User: The target is cellular retinol-binding protein type II: MPADFNGTWEMLSNDNFEDVMKALDIDFATRKIAVHLKQTKVIVQNGDKFETKTLSTFRNYEVNFVIGEEFDEQTKGLDNRTVKTLVKWDGDKLVCVQKGEKENRGWKQWIEGDLLHLEIHCQDKVCHQVFKKKN

The starting nanobody, numbered sequentially along its chain, is: QVQLQESGGGLVQAGGSLRLSCAASGSIDSLAMIGWYRQAPGKEREQVAGITFGGIPAYADSVKGRFTISRDNDTVYLQMNSLKPEDTAVYYCAALRYEDLFKVNGMSYWGQGTQVTVSS

Predicted starting complex, target first:
Amino acid sequence: MPADFNGTWEMLSNDNFEDVMKALDIDFATRKIAVHLKQTKVIVQNGDKFETKTLSTFRNYEVNFVIGEEFDEQTKGLDNRTVKTLVKWDGDKLVCVQKGEKENRGWKQWIEGDLLHLEIHCQDKVCHQVFKKKN
Amino acid sequence: QVQLQESGGGLVQAGGSLRLSCAASGSIDSLAMIGWYRQAPGKEREQVAGITFGGIPAYADSVKGRFTISRDNDTVYLQMNSLKPEDTAVYYCAALRYEDLFKVNGMSYWGQGTQVTVSS
């Protein structure tokens, strides 16, 4: 049974987000504000089709994808790049590669109980976010 | 809009202190952060310090422990202690609007700059 990401997920922690933002060339002022933003993820999963929203006080971000189908992603509200994004299953984890200017860019996402874990990486920097399911 | 007016620059010997001021006017409620950038001759502009509307300070590693940023109403101050020749630069007050978070490379408004020169 594949992992069930459906639901609304509220951020509990956001470790090392600034280092990943520095690797993405995000400006000093934006980084210093952004490390304090509380985020909510809303995920609708239907088989291999995902509709995702990341919500915060200052911006919302939507990305929709189908497992195994590469697409052009506009990273609006982070570093504002276009990357070629591919999401695959690795066991019960989602693993994403974002090909573009920055090396080793992507993320991993998985469930442990009522916690959603998200690792975001770029170059040699890794950010770890934890969200809790809200019902 | 927002206007930023710097003051307090000048010439000081190494080890000395200066205090910069930035008076902000206009639509200041729209600002998420006011801060200081600097640019030395032949170098790229770099961040120095910033303070959020709620009063939370942030510093570049190169000035941590020597510089202190503070805000009193519409005026932001940068207290610069233990100055080094490497701190010589034009210092710019800059502000970032909430609506420009993640949409703009850098800050939303810039002052004209004030020269700081640290002699050895």

Every effect on binding here, like every structure, comes from computation rather than experiment.

What does T to S at binder position 52 do?

Reply: It is expected to help, and this design becomes the parent. In CDR2, T52 has no steady target contact, whereas S52 grazes the target's I33. Losing a methyl group may ease the fit against that helix.

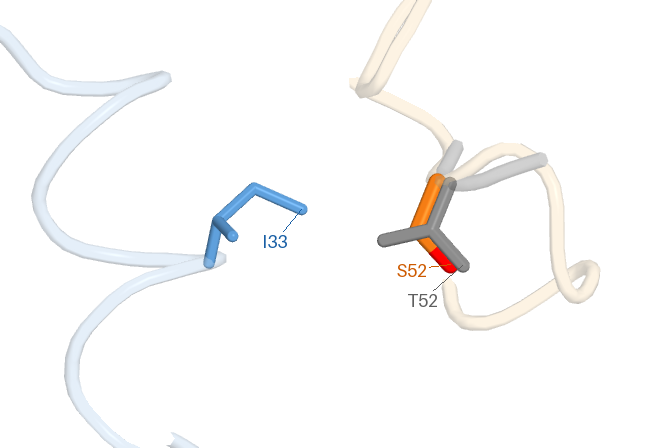
T to S at position 52 near I33, with the old side chain gray, the new one orange and target residues blue. Dashes in these pictures mark polar contacts in a single prediction; some don't hold up in repeat predictions, and the text doesn't count them.

User: What about L to F at position 101?

Reply: That is expected to hurt, so L101 stays. This CDR3 leucine packs against the target's T30, I33 and F58, while the phenylalanine design has no reliable pose. The ring may be hard to accommodate in this particular parent.

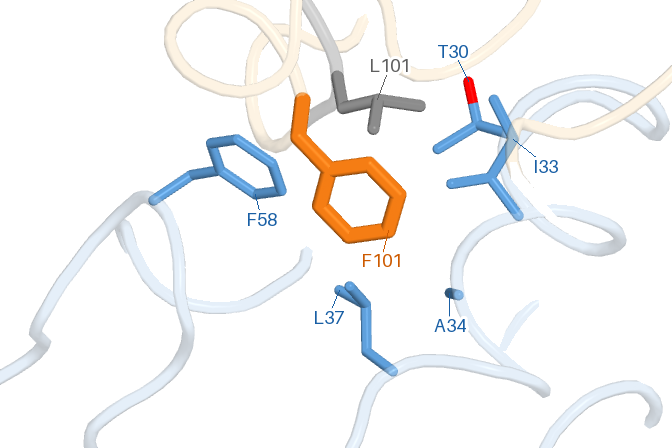
L to F at position 101, with target T30, I33 and F58.

User: And F to L at position 102?

Reply: This is also expected to hurt, and F102 remains. Its ring sits among the target's M21, I26, T30, A34, G77 and L78, and its backbone hydrogen-bonds to N80. With leucine the placement is uncertain, perhaps because it underfills this largely hydrophobic site.

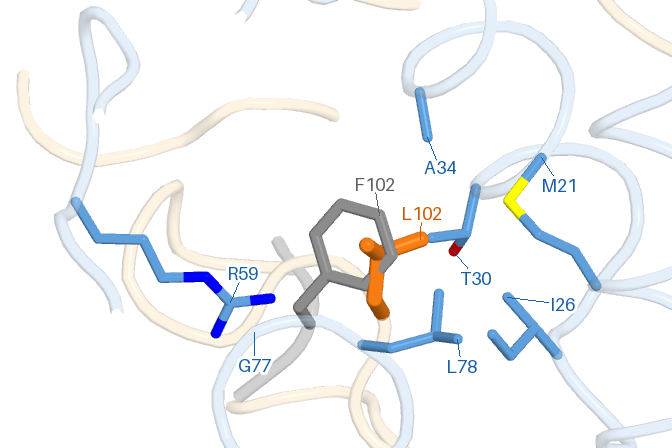
F to L at position 102, with target M21, I26, A34 and L78.

User: How about L to K at position 96 with L to V at position 101?

Reply: Little change is expected, so the parent stands. In CDR3, L96 rests against the target's A29 and T30, whereas K96 makes a salt bridge to D27 and a hydrogen bond to T30. V101 keeps target F58 and gains a backbone hydrogen bond to T30, but loses packing against T30 and I33. The pose shifts, and polar gains may offset lost packing.

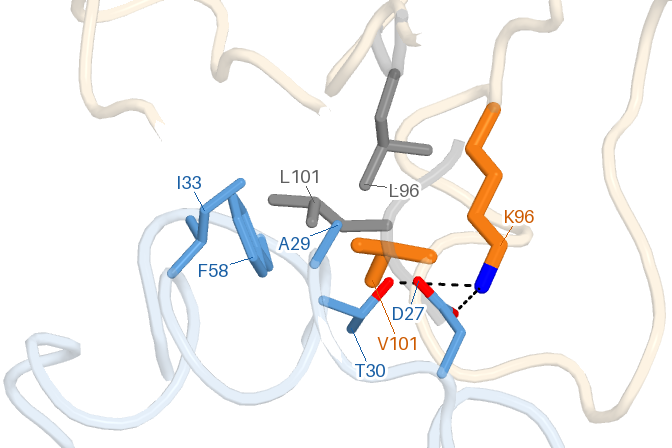
L to K at position 96 and L to V at position 101, with target D27, T30 and F58.

User: What happens with M to F at position 107?

Reply: The mutation is expected to hurt and is dropped. M107, in CDR3, lies against the target's A29. The new design has no dependable pose, so its contacts offer no explanation.

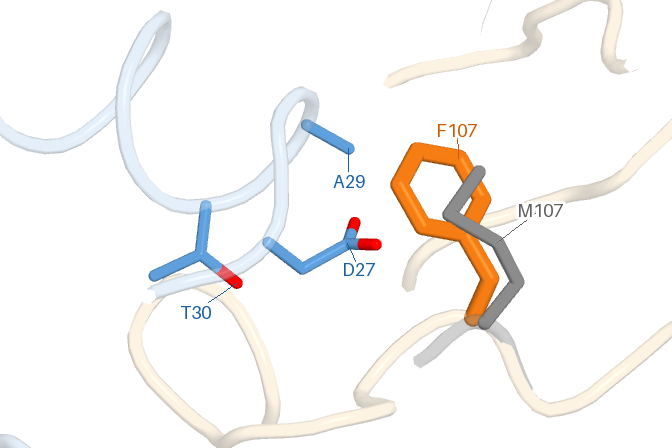
M to F at position 107, overlaid on the parent's pose, with target D27, A29 and T30.

User: And S to D at position 52 with K to E at position 103?

Reply: The pair is expected to be about neutral, and neither is kept. D52 grazes the target's I33 as serine does. In CDR3, K103 brushes target N80, while E103 packs against R59 and forms a salt bridge, with no net predicted gain for the pair.

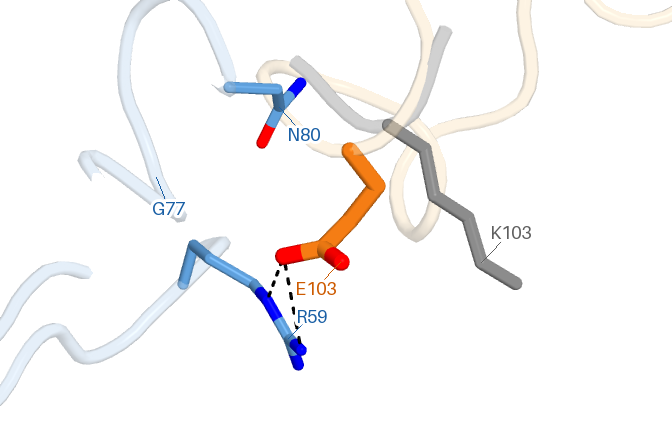
K to E at position 103, with target R59, G77 and N80.

User: What about A to I at position 32 with F to Q at position 102?

Reply: Together they are expected to hurt badly, leaving the parent unchanged. A32, in CDR1, touches the target's I33, and F102 fills its hydrophobic site; the new design cannot be placed reliably. Polar glutamine plausibly suits that site poorly, though the bulkier I32 may contribute.

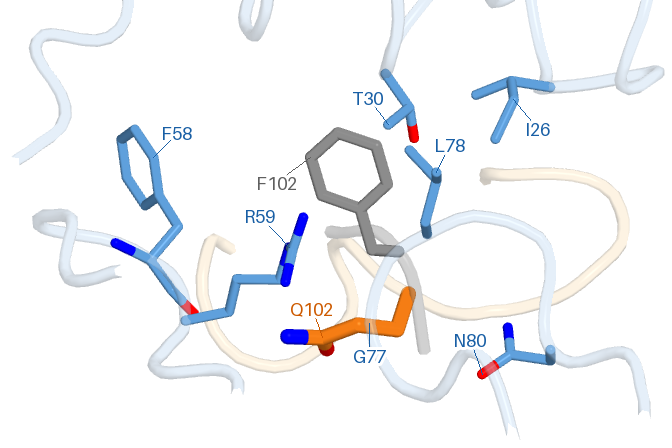
F to Q at position 102, overlaid on the parent's pose, with target I26, T30 and L78.

User: How does A to F at position 58 fare with M to F at position 107?

Reply: This design is expected to hurt binding greatly and is set aside. The binder's A58, in CDR2, fits against target F28 and K32, and M107 against A29. No trustworthy pose emerges with the two rings. Since F107 alone costs less, crowding at position 58 may add to the damage.

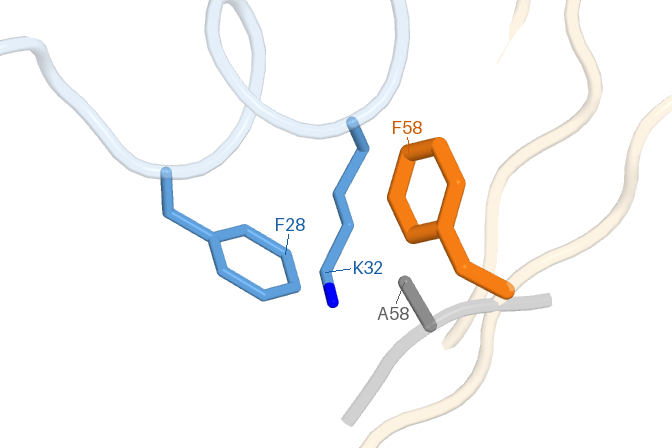
A to F at position 58, with target F28 and K32.

User: And I to T at position 56 with L to K at position 96?

Reply: These are expected to help, and both enter the parent. In CDR2, T56 brushes the target's I33, where I56 has no steady contact. K96 trades leucine's packing for a salt bridge to target D27 and a hydrogen bond to T30. The binder's framework Q47 also gains hydrogen bonds to target D27 and the A29 backbone. This polar network may outweigh some lost packing against target I33 and G77.

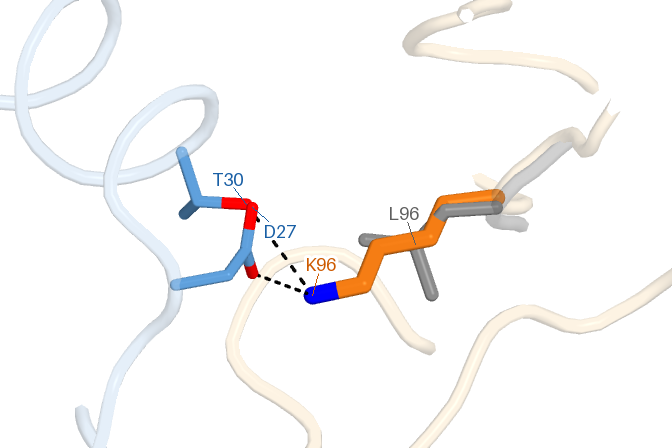
L to K at position 96, with the old binder overlaid on the new pose, beside target D27 and T30.

User: What of L to F at position 101 with V to P at position 104?

Reply: The combination is expected to help and is carried forward. F101 keeps leucine's contacts with target T30 and F58 and adds I33. In CDR3, V104 touches target D25, while P104 also reaches D79 and may stiffen the loop. F101 alone is unfavorable in the earlier parent, so proline or the intervening mutations may let the ring fit.

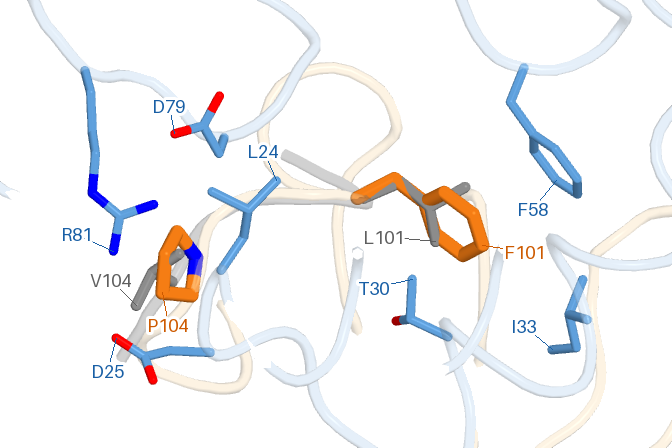
L to F at position 101 and V to P at position 104, with target D25, I33, F58 and D79.

User: What does Y to R at position 98 do?

Reply: It is expected to help, so R98 joins the parent. Both CDR3 side chains lie against the target's F58, and the binder's F102 gains contact with target F17. Arginine can stack on an aromatic ring, but the contacts do not clearly explain its advantage.

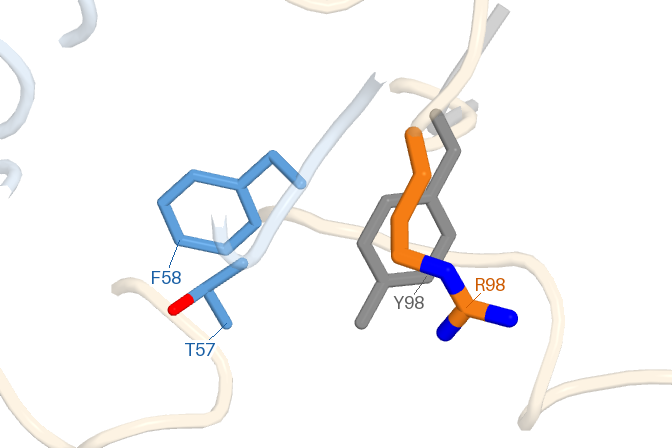
Y to R at position 98, with target T57 and F58.

User: And G to D at position 55 with M to F at position 107?

Reply: This pair is expected to help, and both are kept. Neither G55 nor D55, in CDR2, steadily contacts the target. M107 has no steady contact in this parent either, and F107 only skims target D27. The contacts leave the gain unexplained, and neither mutation can take sole credit.

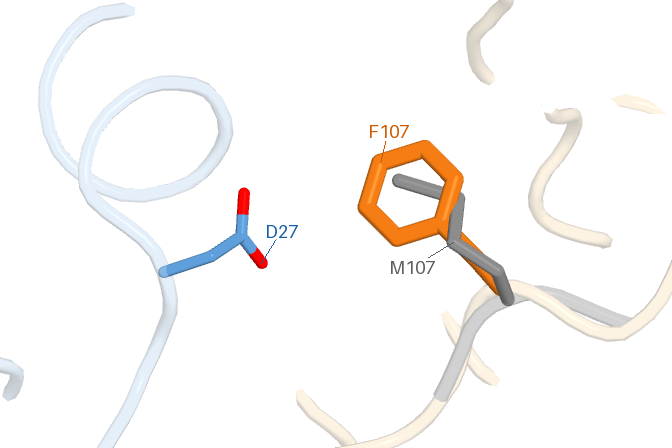
M to F at position 107, with target D27.

User: How about T to I at position 56?

Reply: No real difference is expected, so T56 stays. Both residues pack against the target's I33, and isoleucine adds H36. This tolerance hints that K96 matters more in their earlier joint gain, although the parent now differs.

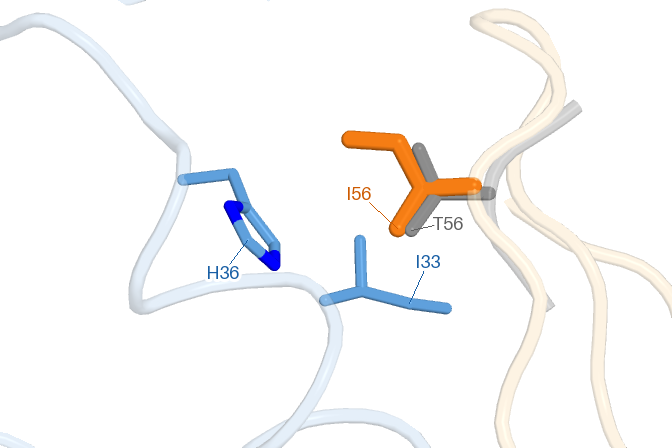
T to I at position 56, with target I33 and H36.

User: What about F to V at position 101 with F to Y at position 102?

Reply: They are expected to hurt severely, and both phenylalanines remain. F101 spans the target's T30, I33, A34, L37 and F58, while V101 reaches only F58. Y102 loses target F17 and R59 and picks up I26, T30 and F58. Lost hydrophobic coverage and an awkwardly buried hydroxyl could each contribute.

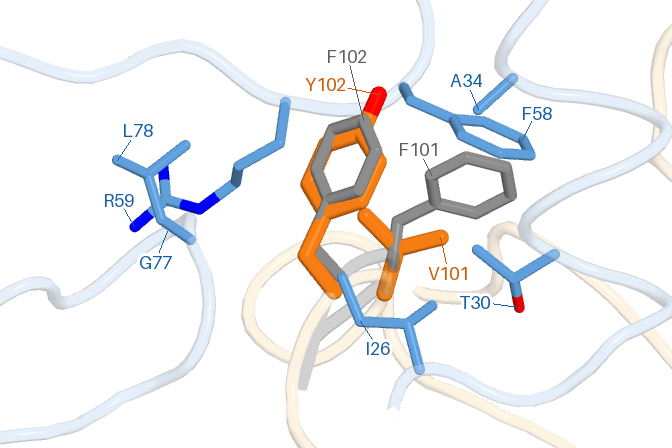
F to V at position 101 and F to Y at position 102, with target I26, T30, A34 and F58.

User: And S to I at position 52 with P to L at position 104?

Reply: These too are expected to hurt a great deal, and the parent holds. S52 sits against the target's I33, and P104 against D25, I26 and D79. The new design lacks a convincing pose; crowding or a looser loop might be responsible.

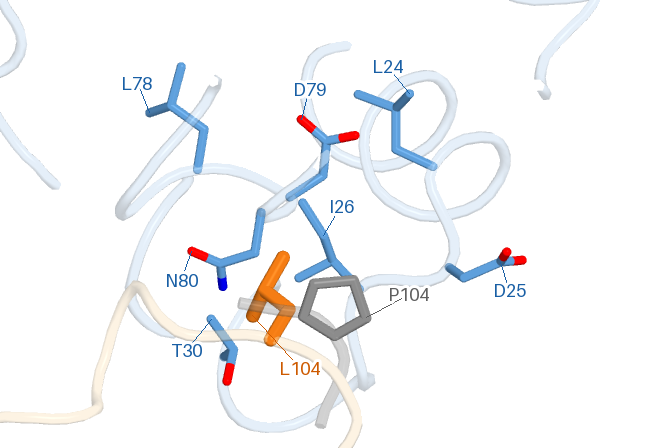
P to L at position 104, with target D25, I26 and D79.

User: What happens with P to N at position 104?

Reply: It is expected to hurt, so proline stays. Of P104's target partners, D25, I26 and D79, asparagine keeps only D25. Proline's compact ring probably supplies both packing and a useful loop shape.

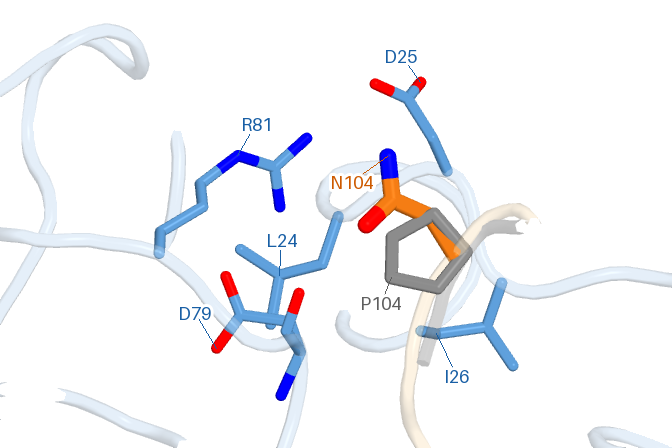
P to N at position 104, with target D25, I26 and D79.

User: Which design is best overall, and what does this target want?

Reply: The current parent is best, with far better predicted binding than the start and a confidently modelled interface. It carries S52, D55, T56, K96, R98, F101, P104 and F107: QVQLQESGGGLVQAGGSLRLSCAASGSIDSLAMIGWYRQAPGKEREQVAGISFGDTPAYADSVKGRFTISRDNDTVYLQMNSLKPEDTAVYYCAAKRREDFFKPNGFSYWGQGTQVTVSS

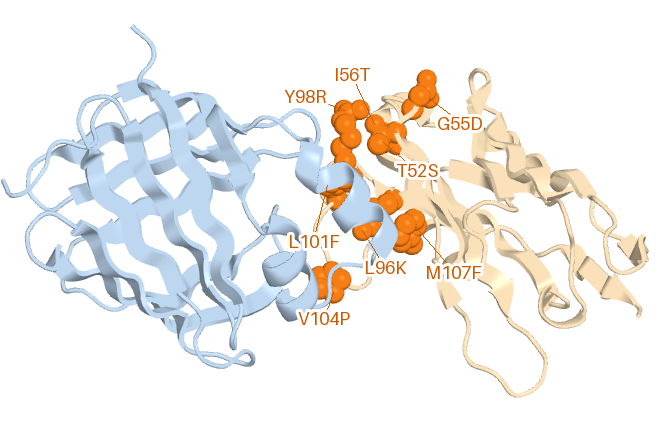
The whole final complex, with the target pale blue, the binder pale orange and mutated side chains as orange spheres.

The predictions favor an interface led by CDR3. F102 fills the hydrophobic site around target F17, M21, A34 and L78, while F101, in this setting, covers target I33, L37 and F58. Beside them, the favored residues are a rigid P104, R98 against target F58, and a positive K96 that joins framework Q47 in bonding to target D27. In CDR2, the small S52 and A58 appear to suit the target's helix.

The predictions disfavor replacing F102 or P104, as well as designs with added bulk at binder positions 32, 52 or 58, though that evidence comes largely from paired mutations. Context matters: F101 and F107 are each expected to hurt alone in an early parent, yet both belong to favorable pairs later.